User: Here are the sequences I'm starting from. The target is the DUF2087 domain-containing protein from Streptomyces, and the binder is a 70-residue minibinder.
Target: MSAHVWVGVMYRTQPPVPHELRGFLQDGRLLRLPAKYGKQLLVLDYLARAAFEPDRIYDEPAVNDILRGWCERGQTDHAAVRRALVEAAQLRRDPVQGWYWRAED
Starting binder: QPPTLAEVLAAVDEVRRERGLPPDGRRESAGQLLARLADGDSSSNEIVRDIARYLKDDPAFARDVRRRLQ

In silico complex, binder last:
Amino acid sequence: MSAHVWVGVMYRTQPPVPHELRGFLQDGRLLRLPAKYGKQLLVLDYLARAAFEPDRIYDEPAVNDILRGWCERGQTDHAAVRRALVEAAQLRRDPVQGWYWRAED
Amino acid sequence: QPPTLAEVLAAVDEVRRERGLPPDGRRESAGQLLARLADGDSSSNEIVRDIARYLKDDPAFARDVRRRLQ
């Protein structure tokens, strides 16, 4: 087997998915965002921790590339997920520099 | 690969040095900021927002910093 590189998901070990979130997160993919706000926040918290490194600064194309990997074959557009992460304060954004970074725990 | 906060701070210091800028009212070096982060005296969010504000005020400086991070 040749060495392979996963785009967006292969650079990090993923934390275990909590049982209650398994309908939304499976095999390194976001299948869909929950409609209920409280559960949606839990999914977004997991995604932020799994997809982004602490203390690293991303531009929007980099964020999009990572989230496209998570949203592959799922029901949710990666741009909607990016906006949800920012709105939930899991991903911080500076619009002038075009920077994103993961919120602190 | 996206840069680390340490790499961003180092780029800022390097552009300052290249331009011959003296220490200004913006007082802390990359090393000082990283030491505060390590000591728990500041958060990464606070440091990133402070840098972003600094770069917002000087677009030409910010472009030079971005170029070094490519």
Where does the binder sit?

Advisor: It covers a patch made of two target strands (R92, R93 and D94 on one, W99 and W101 on the other) and nearby loops (P54 to Y58, V96, Q97 and E104). The binder's first residues run along the P54 to Y58 loop: P2 touches R56 and Y58, while P3 and L5 make backbone hydrogen bonds to I57 and D55. V8, on helix 1, packs against I57 and W99. Helix 3 crosses the tryptophans, with S44 at E104, N45, V48 and R49 at W101, and I51, A52 and L55 at W99. The binding effects we discuss are plausible, but they and the structures are computed predictions, not measurements.

User: Start with helix 3. What do S44R and V48L do together?

Advisor: They give a far better predicted binder, and both mutations carry forward. S44 hydrogen-bonds to the target's E104. R44 keeps the backbone bond there, packs on E104, and adds side-chain hydrogen bonds to the backbone of P54 and R102. L48 still packs on I57 and W101 and now reaches W99 too. Longer side chains covering more of the target probably help, though the pair can't be separated.

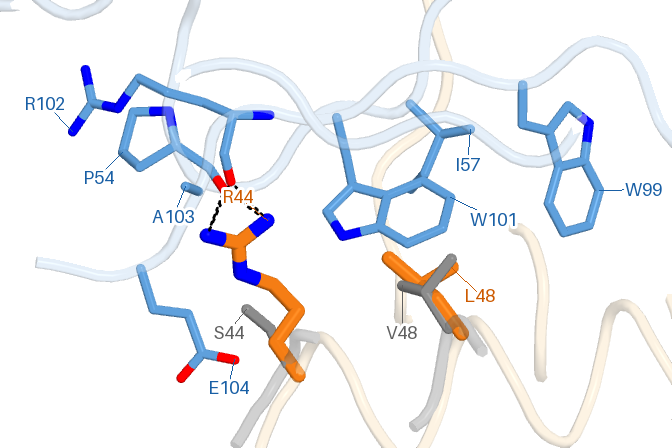
S44R and V48L near target residues P54, I57, W99, W101, R102, A103 and E104, with old side chains gray, new ones orange and the target blue. Each close-up shows one of several predicted models, with close polar atoms joined by dashes; the text counts only contacts that most of the models share.

User: On that running best, what about S43P with R44D?

Advisor: The modelled interaction gets much weaker, so R44 and S43 stay. S43 lies in the loop just before helix 3 and only grazes E104, while R44 holds E104 and the P54 and R102 backbone. With both changed, the model no longer settles on a reliable placement. One likely factor is charge: D44 puts an acid where the target already has E104.

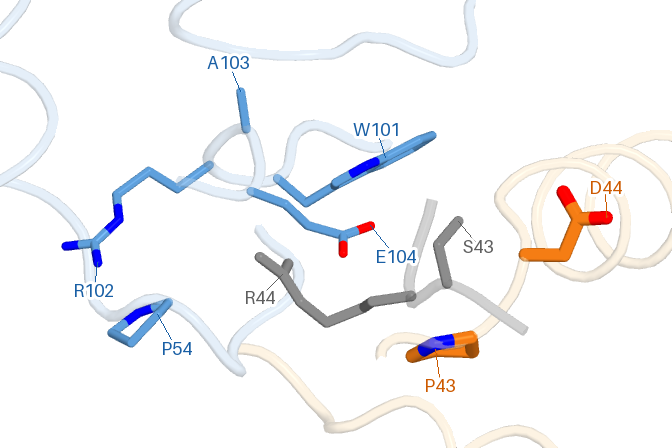
S43P and R44D, laid onto the earlier design's pose, near target residues P54, W101, R102, A103 and E104.

User: Now V8I with R44M. That swaps a charged residue for a greasy one.

Advisor: This is a better predicted binder by a plain margin, and both mutations join the running best. I8 packs on I57 as well as W99, where V8 was touching only W99. M44 gives up the side-chain hydrogen bonds to P54 and R102, but keeps the backbone bond to E104 and packs on D55, I57 and E104. Nearby, the binder's R49 moves out of its like-charge closeness to R92 and hydrogen-bonds to the backbone of R93. More nonpolar contact with I57 may be what pays, but the design doesn't say which mutation matters more.

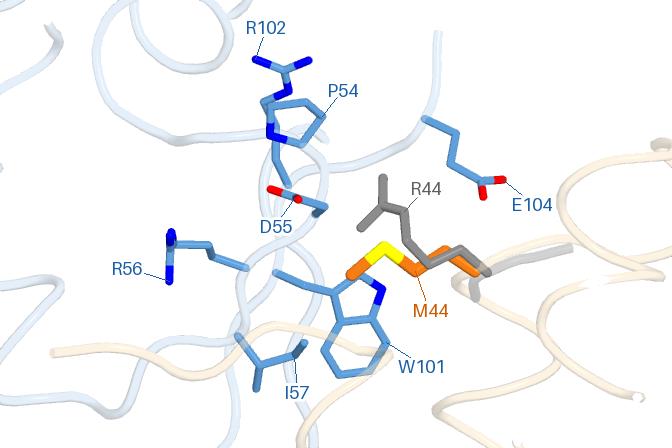
R44M near target residues P54, D55, R56, I57, W101, R102 and E104.

User: If R49 sits on a tryptophan, what happens with R49W, alongside S43E?

Advisor: It is a far poorer predicted binder. R49 packs on W101 and its side chain hydrogen-bonds to the backbone of R93; S43 merely brushes E104. The altered design has no dependable predicted placement, so any new contacts are unknown. Tryptophan is bulkier than arginine and lacks its charge, which may cost the bond to R93, but S43E could be to blame as well.

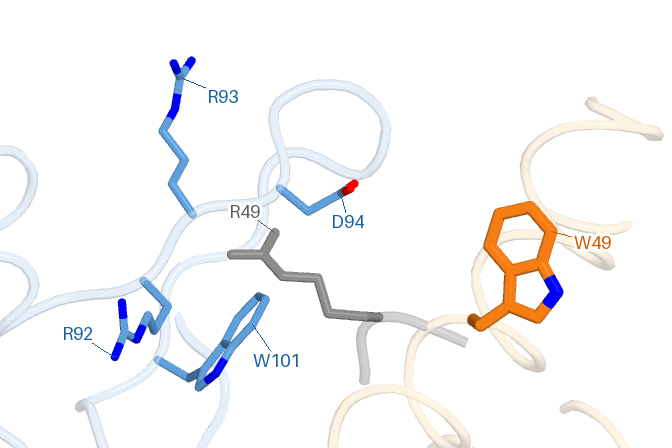
R49W, laid onto the earlier design's pose, near target residues R92, R93, D94 and W101.

User: How does trimming M44 do, as M44A, with Q1Y at the other end of the interface?

Advisor: The modelled interaction gets much weaker, and the running best is unchanged. M44 packs on D55, I57 and E104, whereas Q1 has only a glancing touch on R56. The prediction gives no trustworthy pose for the pair. Alanine is probably too short to fill methionine's place, though Q1Y came along with it.

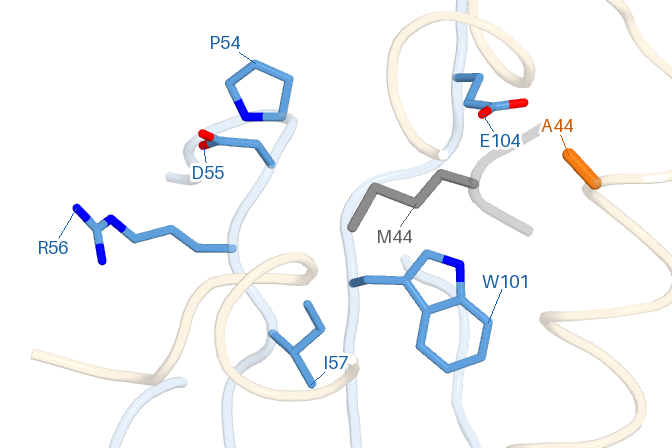
M44A, laid onto the earlier design's pose, near target residues P54, D55, R56, I57, W101 and E104.

User: Glutamine is about as long as methionine. What about M44Q with L48Y?

Advisor: That, too, is a far poorer predicted binder. The positions are neighbors on the target: M44 covers D55, I57 and E104, and L48 covers I57, W99 and W101. Neither replacement can be placed with confidence. Both bring polar groups to a mostly nonpolar area around I57, a plausible reason, but the two can't be told apart.

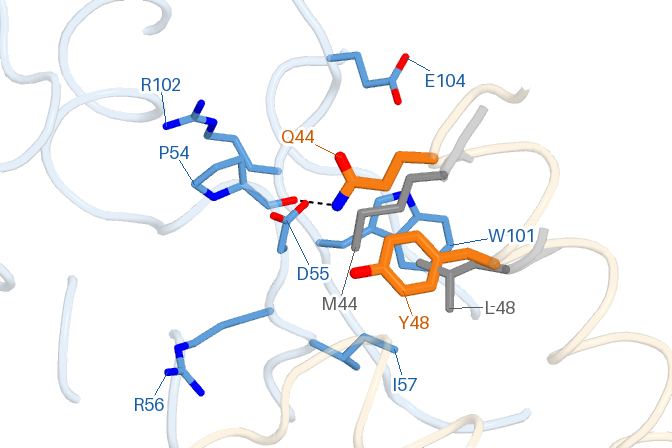
M44Q and L48Y near target residues P54, D55, R56, I57, W101, R102 and E104.

User: Try going back to valine, L48V, plus R66S on helix 4.

Advisor: The modelled interaction stays about the same, so the running best is kept. V48 still packs on I57, W99 and W101. R66 loses its hydrogen bond to Q97, and serine finds no lasting contact there. Around them, M44 trades I57 for W101, N45 gains packing on R92 and W101, P2 loses packing on R56, and A52 loses D94. Valine is nonpolar like leucine, which may be why it is tolerated, unless one change is masking the other.

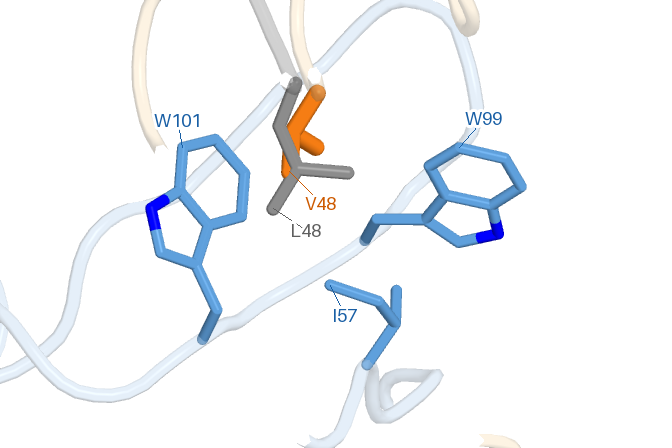
L48V near target residues I57, W99 and W101.

User: And a polar residue there, L48N, with P3A?

Advisor: This one is a far poorer predicted binder. L48 sits against I57 and both tryptophans, and P3 shares a backbone-to-backbone hydrogen bond with I57. The model loses its certainty about where the binder goes. Asparagine is polar and suits that nonpolar surface badly, which is a likely cause, but P3A may contribute.

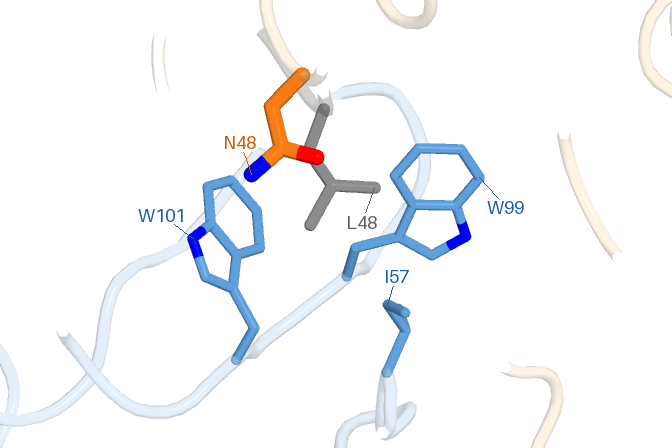
L48N, laid onto the earlier design's pose, near target residues I57, W99 and W101.

User: What about two mild mutations near the start of the chain, Q1N and L5M?

Advisor: Mild as they look, the modelled interaction gets much weaker. Q1 scarcely meets R56, and L5's listed contact is a backbone hydrogen bond to D55, which doesn't depend directly on its side chain. No firm pose comes out for the new design. The contacts don't explain the size of this drop.

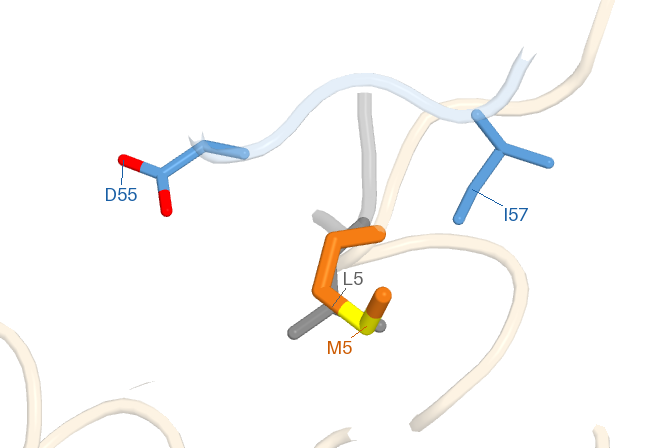
L5M near target residues D55 and I57.

User: Back to R49, this time R49Y, with Q1P.

Advisor: It is a poorer predicted binder, plainly though not drastically. P1 touches R56 as lightly as Q1 did. Y49 keeps the packing on W101 but not the hydrogen bond to the backbone of R93. Losing that bond is the clearest change, so it is the likeliest reason.

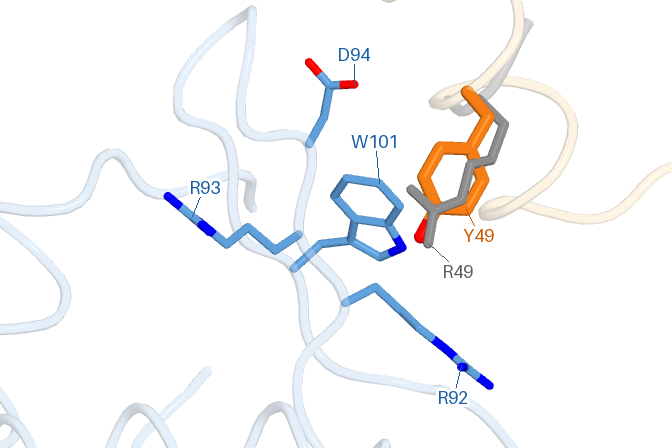
R49Y near target residues R92, R93, D94 and W101.

User: K56R keeps the charge. How does it do with S43E?

Advisor: The modelled interaction gets much weaker. The binder's new R56 still packs on the target's V96, just as K56 did. E43, however, now lies close to E104, and R49 loses its bond to the backbone of R93. Two acids side by side repel, so S43E is the more suspect of the two, though not proven.

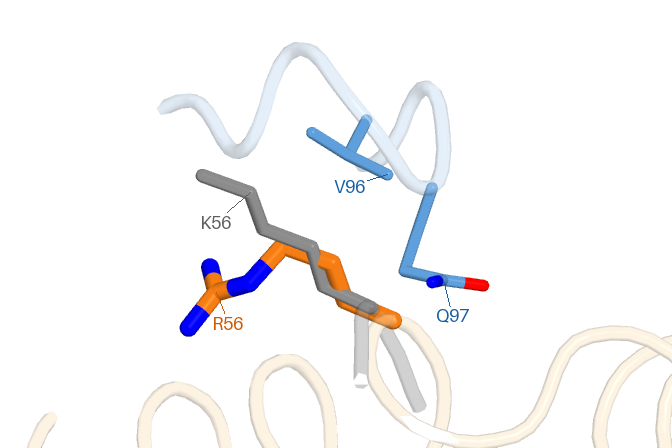
K56R near target residues V96 and Q97.

User: Next, P2K in the first loop and A62L on helix 4.

Advisor: This is a far poorer predicted binder, and P2 stays. P2 makes a backbone hydrogen bond to the target's R56 and packs on R56 and Y58; the binder's A62 only skims Q97. With both replaced, the prediction is too unsure to read contacts from. Lysine lacks proline's rigid ring, which may help hold this loop in place, but A62L could matter too.

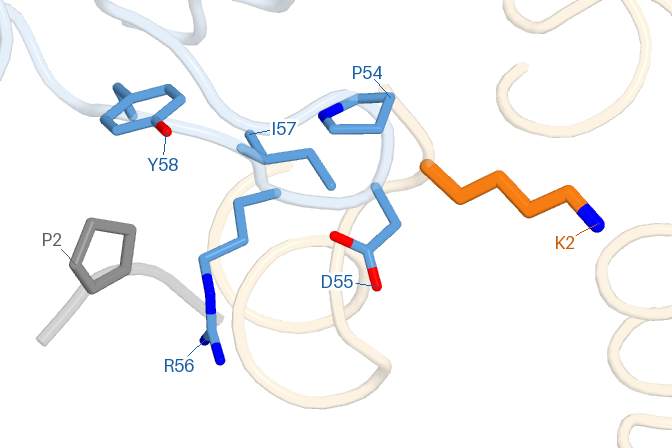
P2K, laid onto the earlier design's pose, near target residues P54, D55, R56, I57 and Y58.

User: Methionine suits position 44. Does it suit the neighbors, as S43M with R49M?

Advisor: Not here: the modelled interaction gets much weaker. M43 does gain packing on E104, and M49 still packs on W101, but the hydrogen bond from R49 to the backbone of R93 is gone. Methionine's side chain has no charge and is a poor replacement for arginine in that bond. Extra contact at position 43 doesn't make up for whatever is lost.

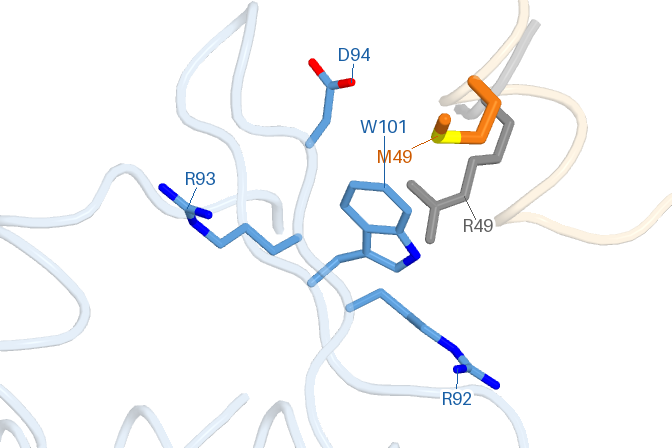
R49M near target residues R92, R93, D94 and W101.

User: What about P2Y, with arginine back at 44 as M44R?

Advisor: The result is a far poorer predicted binder, even though the contacts look respectable. Y2 keeps all of P2's contacts and adds the target's A62. R44 hydrogen-bonds to the P54 backbone and keeps its backbone bond to E104 and packing there, but loses D55 and I57. T4 gains D55, while R49 loses both W101 and the bond to R93. The loss around R49 may weigh most; the new contacts alone would not predict so large a drop.

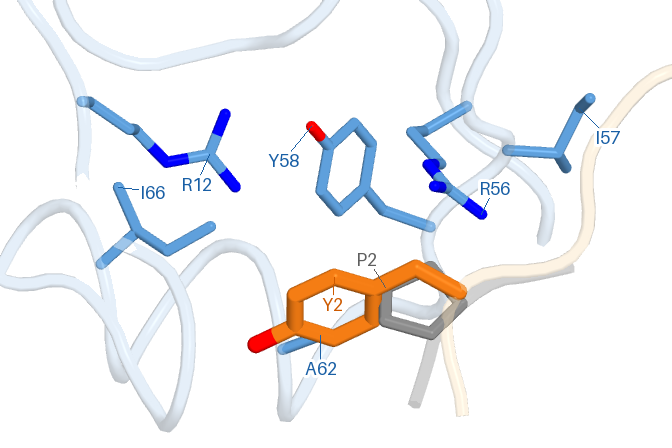
P2Y near target residues R12, R56, I57, Y58, A62 and I66.

User: An acid could pair with the target's R56. What about P2E, with N45I on helix 3?

Advisor: The modelled interaction gets much weaker all the same. P2 has its contacts with R56 and Y58, and N45 hydrogen-bonds to W101. The model can't place the changed design reliably, so no E2 to R56 pairing can be claimed. Isoleucine's side chain can't hydrogen-bond, so the link to W101 is a probable loss, with P2E's share unknown.

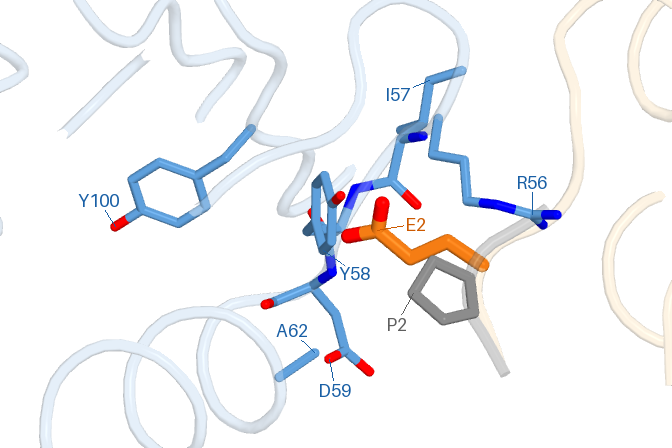
P2E, laid onto the earlier design's pose, near target residues R56, I57, Y58, D59, A62 and Y100.

User: Do larger aromatics help, as T4Y and I51F?

Advisor: Together they make a far poorer predicted binder. T4 packs on R56 in the loop, and I51 packs on W99 from helix 3. Neither new side chain gets a believable position. Both are bulkier than what they replace, so crowding is possible, but the old contacts alone can't confirm it.

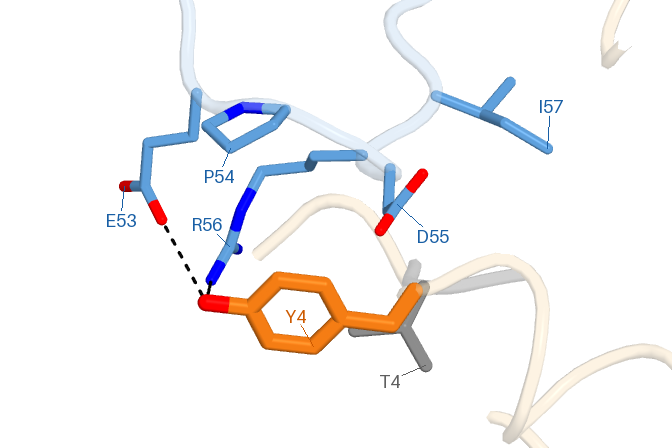
T4Y near target residues E53, P54, D55, R56 and I57.

User: Then P3D with N45W?

Advisor: The modelled interaction gets much weaker again. P3 pairs backbone to backbone with I57, and N45 hydrogen-bonds to W101. The predicted arrangement is no longer dependable. Tryptophan is far larger than asparagine and may not fit in its place, though P3D may be at fault instead.

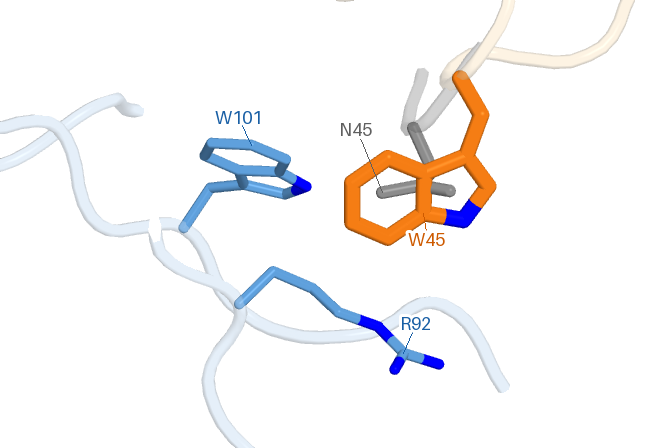
N45W, laid onto the earlier design's pose, near target residues R92 and W101.

User: And Q1R with P2L?

Advisor: It is a far poorer predicted binder, so the running best stands. Q1 hardly meets R56, while P2 bonds to R56 through its backbone and packs on R56 and Y58. The model finds no convincing pose. Leucine is nonpolar like proline but has no rigid ring, a possible reason; R1 also brings positive charge toward the target's R56.

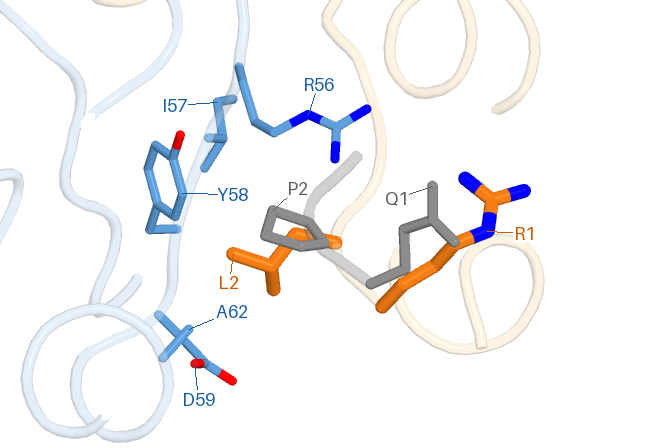
Q1R and P2L near target residues R56, I57, Y58, D59 and A62.

User: So which design comes out on top?

Advisor: The one with V8I, S44M and V48L relative to the start. It is a far better predicted binder than the starting design.
Final binder: QPPTLAEILAAVDEVRRERGLPPDGRRESAGQLLARLADGDSSMNEILRDIARYLKDDPAFARDVRRRLQ

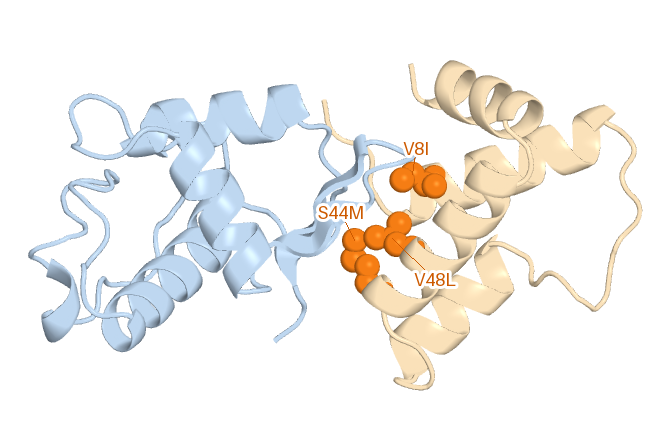
The whole final complex, target pale blue and binder pale orange, with the side chains that differ from the start as orange spheres.

User: What does this target want from a binder?

Advisor: The predictions favor a nonpolar helix face over I57, W99 and W101. Position 48 wants leucine or valine; asparagine and tyrosine both came with large drops. Position 8 seems to like isoleucine, which reaches I57 and W99. At 44, a long nonpolar methionine looks best. Arginine served well earlier, while alanine, glutamine and aspartate all came in much weaker designs.

Around that face, keep R49, which packs on W101 and bonds to the R93 backbone: tryptophan, tyrosine and methionine all came with losses. Keep N45 for its hydrogen bond to W101, and P2 and P3 along the R56 to Y58 loop. Leave S43 small, and avoid placing acids beside E104.

Hold these lessons loosely, because every design changed two residues at once. The doubt is greatest for Q1, L5, T4 and I51, where the contacts say little about why the predictions fell.